The target is the abasic site processing protein from Flavobacteriaceae.

Target sequence: MYYKLSNTAELDRVENELNLHFKHPKIYETEKIINGFKENTVSIITSENPHIIDYGIWGILPMPFNDDWEAFQQVSNTLNINRADLQTNKWYKDAFLNRRCLIIITGFFTSFIKDGSVYPYLVYSPLKSTITLGGIYNILEDGFITCSPILSRANSFIRSIHNINSKMPLIINEAQREEWLDTNKKQDLDYFAYCSQQTELKGHPIAKEFYKNDIIYNSIPEPVNYEDLPLFN

Starting binder sequence: MSEKAKRAIKRYTKALENLAEKVEKKIKKVEKEKGVDLSSLEDILDEAKEDIKLFAKQAKFMNAEMIYQEVYFIRSELKKLLNYLN

All structures and effects described here are computed predictions, and none has been tested experimentally.

## Mutant 1: E47D

The predicted effect of E47D is a loss of binding. In the starting design, E47 on binder helix 2 forms salt bridges with target R83, R153 and K167. Aspartate keeps the charge but retains only the bridge to R153, probably because its shorter reach is limiting in this pose.

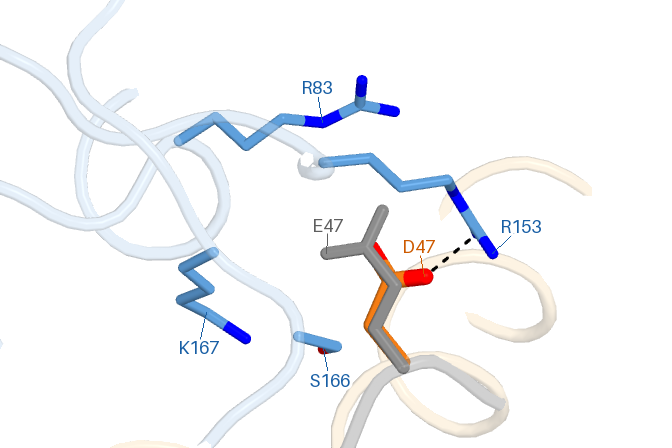
E47D near target R83, R153 and K167, with the old side chain in gray, the new one in orange and target residues in blue. Dashes in these pictures mark polar contacts in a single prediction; the text goes by what most predictions agree on, which may be fewer bonds.

## Mutant 2: E47Q

With E47Q, predicted binding gets much worse. Glutamine matches glutamate in length but cannot form salt bridges, and the binder is no longer placed reliably. Negative charge appears to matter more than length beside target R83, R153 and K167.

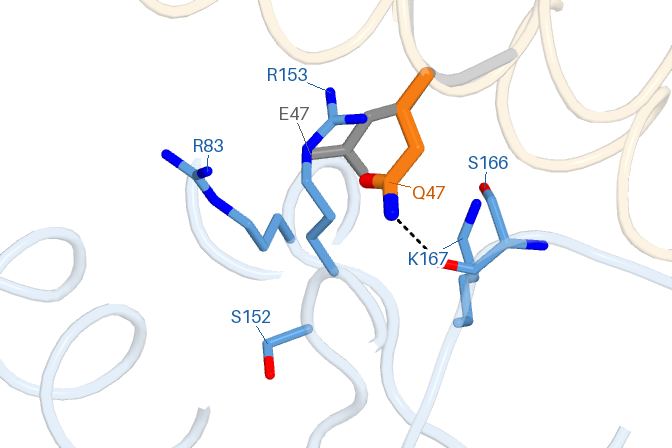
E47Q near target R83, R153 and K167.

## Mutant 3: D51L

D51L likely gives much worse binding. D51, also on binder helix 2, hydrogen-bonds to target S166, including its backbone, and forms a salt bridge with K167. Leucine can do neither, and no dependable binding mode emerges.

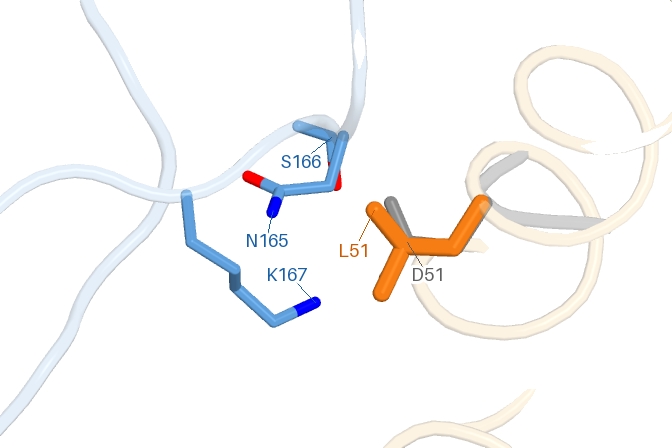
D51L, laid onto the earlier design's pose, near target N165, S166 and K167.

## Mutant 4: I44A

The prediction for I44A is a large loss of binding. I44 on binder helix 2 rests against R83 and A84 in a target helix. Alanine leaves the binder's position uncertain, suggesting that this patch needs more nonpolar bulk than a methyl group supplies.

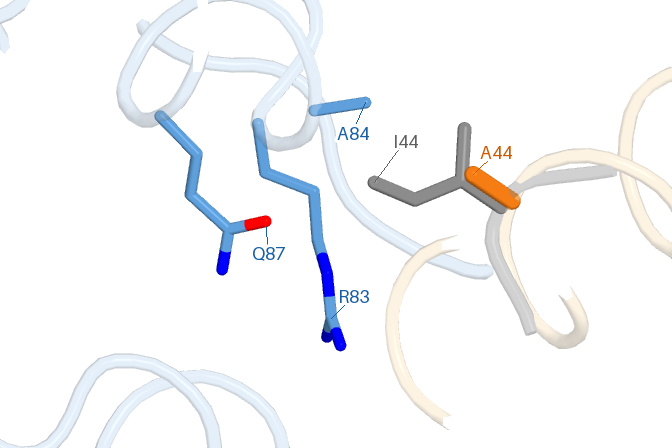
I44A near target R83, A84 and Q87.

## Mutant 5: D51V

For D51V, modelled binding falls sharply. Valine is smaller than leucine but equally unable to replace aspartate's polar bonds to target S166 and K167. The pose is again unresolved, pointing to chemistry more than size as the problem.

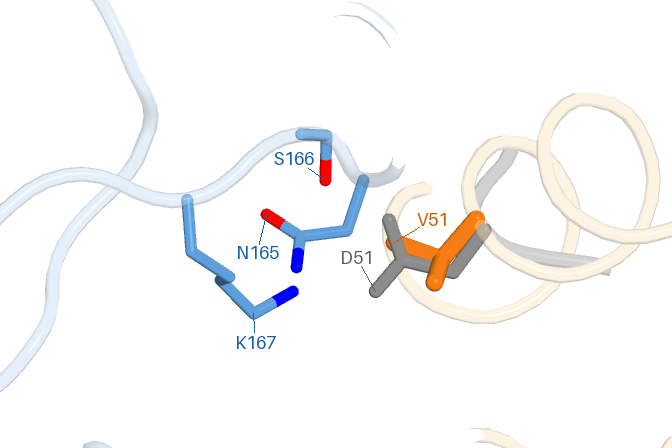
D51V, laid onto the earlier design's pose, near target N165, S166 and K167.

## Mutant 6: M66Q

M66Q is expected to bind worse. M66 on binder helix 3 lies against target V118 and I164, whereas glutamine only grazes S111, V118 and Y211. A polar amide seems a poorer match than flexible, nonpolar methionine for this hydrophobic patch.

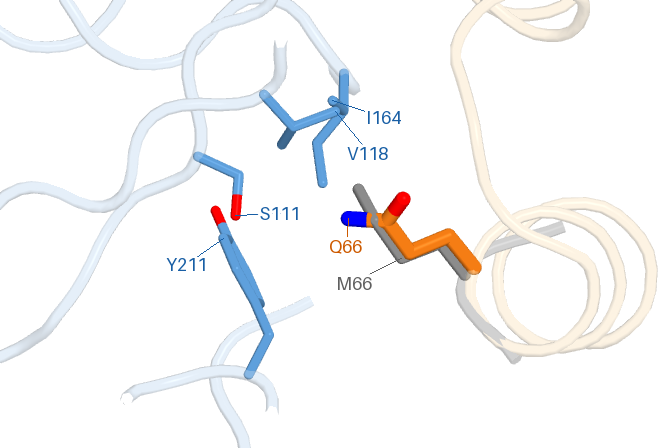
M66Q near target S111, V118, I164 and Y211.

## Mutant 7: D51T

The computed result for D51T is a large loss of binding. Threonine offers a hydroxyl that could hydrogen-bond to target S166, but it has no charge to pair with K167. The complex remains poorly defined, so polarity alone appears insufficient.

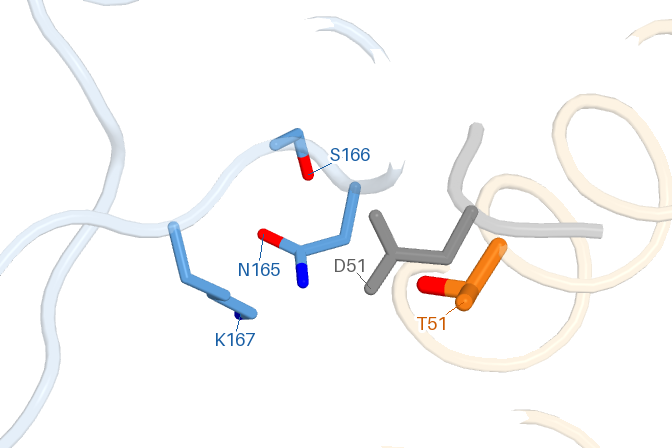
D51T near target N165, S166 and K167.

## Mutant 8: D51H

With D51H, predicted binding becomes far weaker. Histidine can form hydrogen bonds, but it is bulky and usually neutral, and it yields no trustworthy pose. Together with the leucine, valine and threonine results, this suggests that target S166 and K167 favor a compact carboxylate.

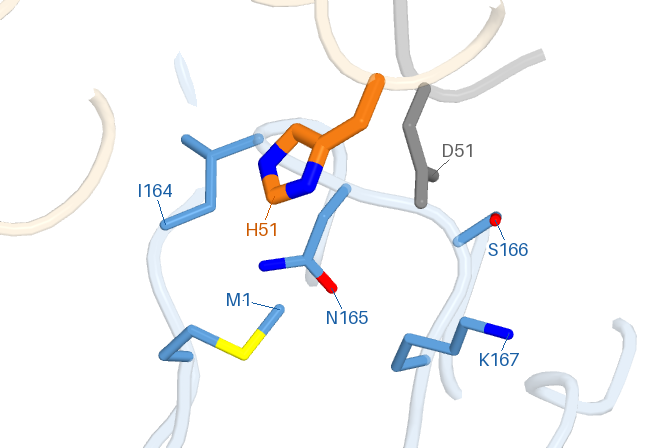
D51H near target N165, S166 and K167.

## Mutant 9: E50Q

E50Q likely weakens binding. E50 on binder helix 2 forms salt bridges with target R153 and R159 and touches S166. With neutral glutamine the binding mode becomes uncertain, suggesting that the starting design relies on this charge pairing.

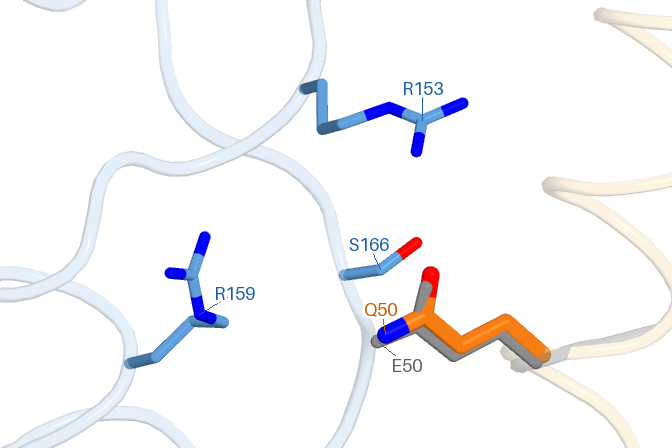
E50Q near target R153, R159 and S166.

## Mutant 10: Y68E

The prediction for Y68E is a large gain in binding. Neither tyrosine nor glutamate at this position on binder helix 3 makes a lasting contact with the target. Elsewhere, binder E47 gains close packing with target K167, and binder E70 gains a hydrogen bond to the backbone of target M1.

The effect seems indirect, perhaps through overall charge or helix positioning, but the contacts do not establish a cause. This mutant becomes the best design so far, and Y68E is carried forward.

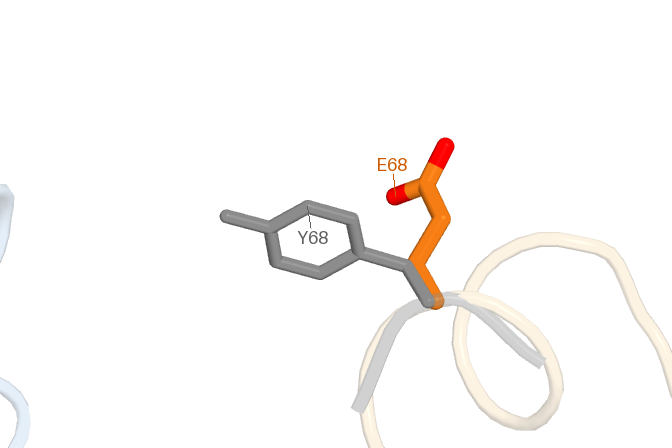
Y68E, with no target residue close enough to be drawn.

## Mutant 11: Y84W

When Y84W is added, modelled binding gets much worse. Y84 on binder helix 3 sits against target T88, while tryptophan only brushes Q87. Binder I44, E47 and D51 also lose packing with target R83, K167 and N165, respectively. The larger ring may shift the binder enough to loosen helix 2.

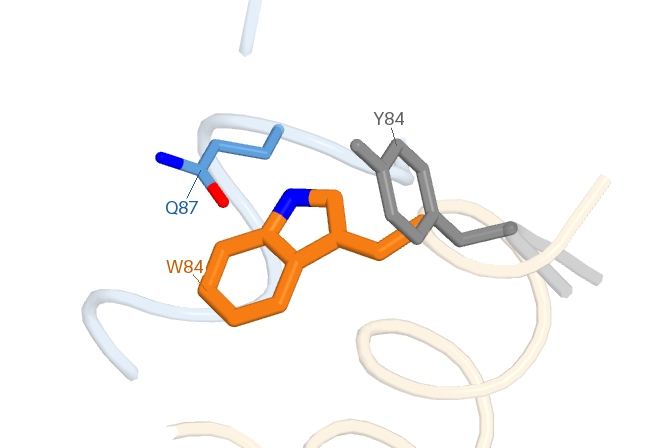
Y84W near target Q87, with the old binder laid onto the new pose.

## Mutant 12: F73K

F73K is expected to reduce binding. F73 on binder helix 3 nestles among target M1, N82, L151 and K167, whereas lysine makes only glancing contact with Y3, N80 and N82. Binder M66 gains contact with target M1, but binder E70 loses its hydrogen bond there. Lysine probably fills the site less well than the aromatic ring, and its charge may be unfavorable near target K167.

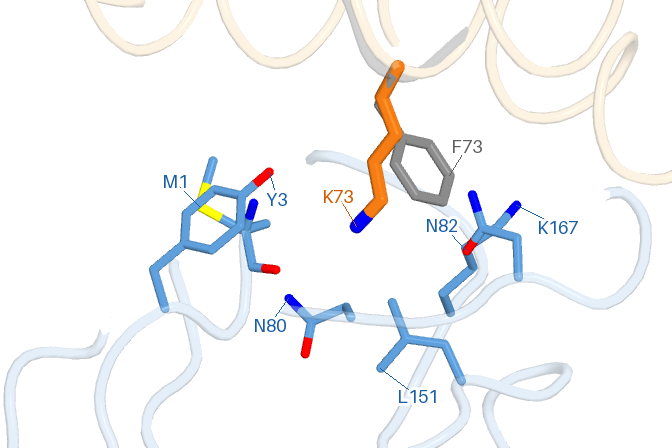
F73K near target M1, Y3, N80, N82, L151 and K167.

## Mutant 13: D43S

The computed effect of D43S is a large loss of binding. D43 on binder helix 2 only lightly contacts target R83 and R153, and serine keeps a marginal contact with R153. Binder Y72 gains packing with target S76, but binder I44 loses it with R83, as do binder E47 and F73 with K167. Such light direct contacts do not explain the size of the loss, although longer-range attraction between aspartate and the arginines may contribute.

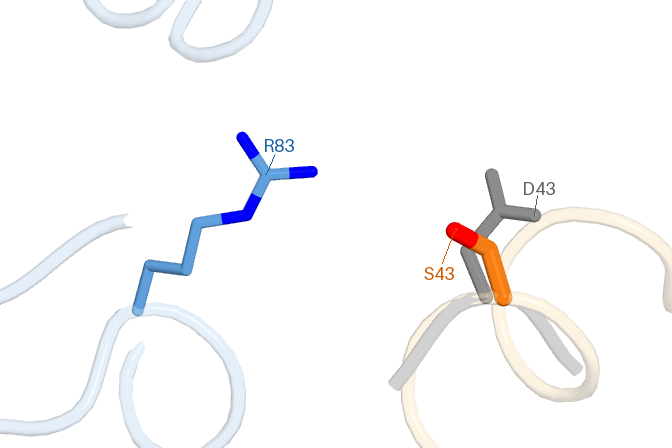
D43S near target R83.

## Mutant 14: K80S

With K80S, predicted binding improves. K80 on binder helix 3 touches target D85 and forms a salt bridge with it. Serine substitutes a hydrogen bond and fits against both A84 and D85. Binder E70, Y72 and F73 gain packing with target M1, S76 and N80, respectively, while binder E47 loses its packing with K167.

The small side chain may let helix 3 sit closer, outweighing the lost salt bridge. Y68E+K80S becomes the best design so far.

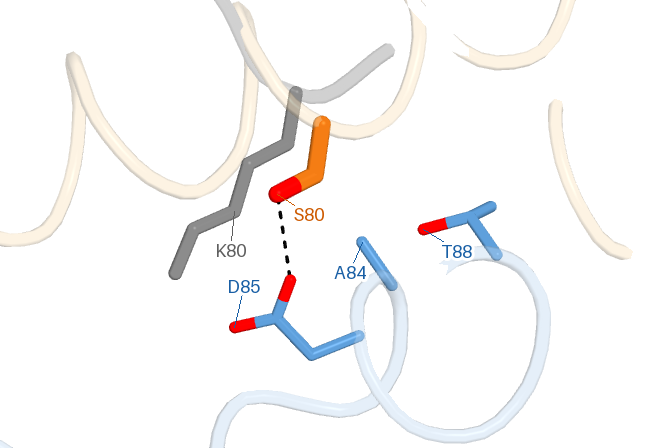
K80S near target A84, D85 and T88.

## Mutant 15: E47D

On top of Y68E+K80S, E47D likely leaves binding about the same. Glutamate here forms salt bridges with target R83 and K167, while aspartate pairs with R83 and R153. Binder F73 loses its packing with target K167. Unlike in the starting design, the shorter acid engages R83, which may explain why it is tolerated. E47 is retained.

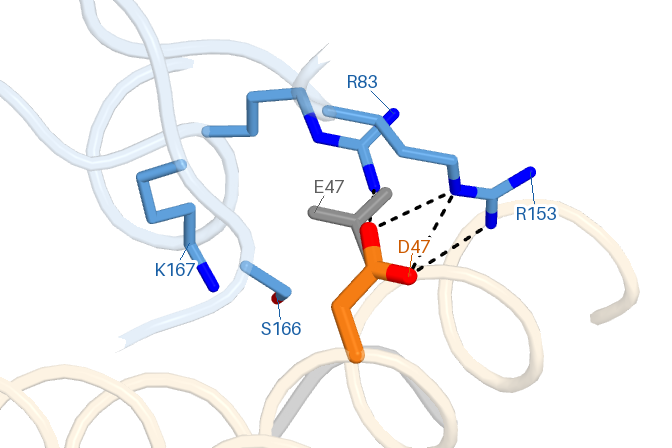
E47D near target R83, R153 and K167.

## Mutant 16: Y72Q

The prediction for Y72Q is essentially no change in binding. Y72 on binder helix 3 hydrogen-bonds to the backbone of target S76 and lies against S76 and N77, whereas glutamine only skims V75 and N77. Binder E47 and M66 gain packing with target K167 and Y211, respectively, while binder F73 loses it with K167. The tyrosine's contacts appear dispensable or offset by these shifts, and the edit is not kept.

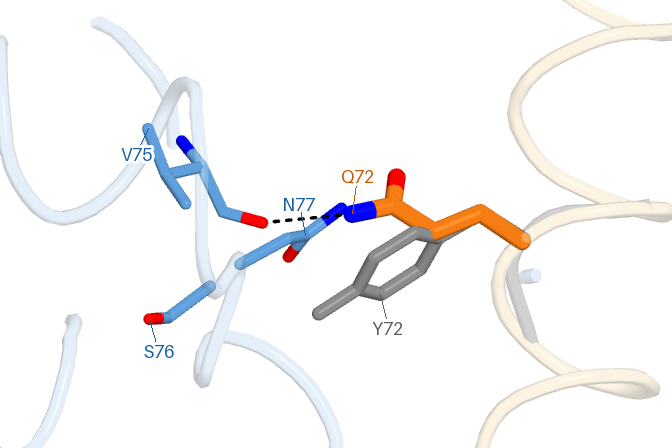
Y72Q near target V75, S76 and N77.

## Mutant 17: E50Q

With E50Q added to Y68E+K80S, modelled binding stays about where it was. Glutamine replaces the salt bridges to target R153 and R159 with a hydrogen bond to R153, and binder E47 gains packing with target K167. The same edit weakened predicted binding in the starting design, so the improved interface may depend less on this charge. E50 is retained.

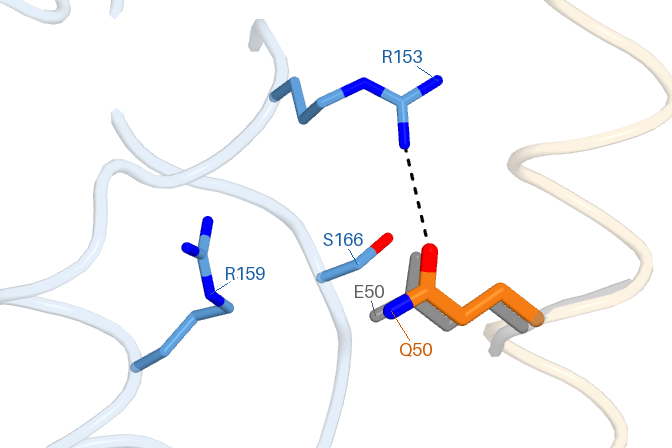
E50Q near target R153, R159 and S166.

## Final design

The best design overall is Y68E+K80S, with a well-defined modelled interface and far better predicted binding than the starting design.

Final binder sequence: MSEKAKRAIKRYTKALENLAEKVEKKIKKVEKEKGVDLSSLEDILDEAKEDIKLFAKQAKFMNAEMIEQEVYFIRSELKSLLNYLN

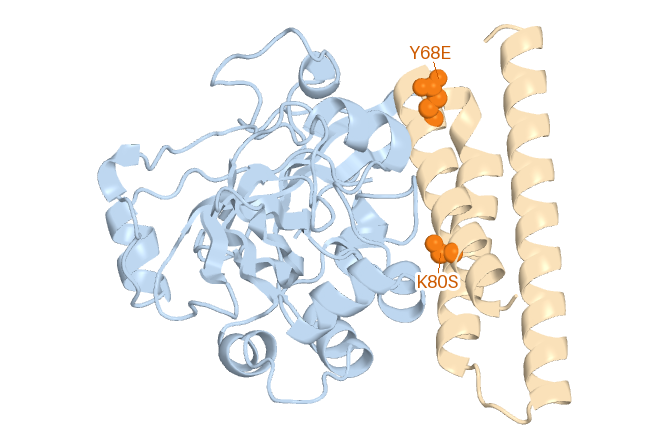
The final complex, with the target in pale blue, the binder in pale orange and the side chains changed by Y68E+K80S as orange spheres.

## What the target favors

The predictions favor acidic residues on binder helix 2, facing target R83, R153, R159 and K167. Binder D51, which bonds to target S166 and K167, tolerates none of the replacements tried, and D43 is worth keeping despite its light contact. Position 47 favors an acid, with glutamate the safer choice. Aspartate at 47 and glutamine at 50 are each tolerated in the improved design but not in the starting one.

The models also favor nonpolar or aromatic side chains of suitable size: binder I44 against target R83 and A84, M66 against V118 and I164, F73 among M1, N82, L151 and K167, and Y84 against T88. Alanine at 44, glutamine at 66, lysine at 73 and tryptophan at 84 are best avoided. Binder L54, Q58, F61 and M62 extend the interface across target I113, I164 and their neighbors, but their preferences are untested.

On binder helix 3, the predictions favor a small hydrogen-bonding serine over lysine at 80, beside target A84 and D85, and accept either tyrosine or glutamine at 72. They strongly favor glutamate over tyrosine at 68, even though that position makes no persistent contact with the target.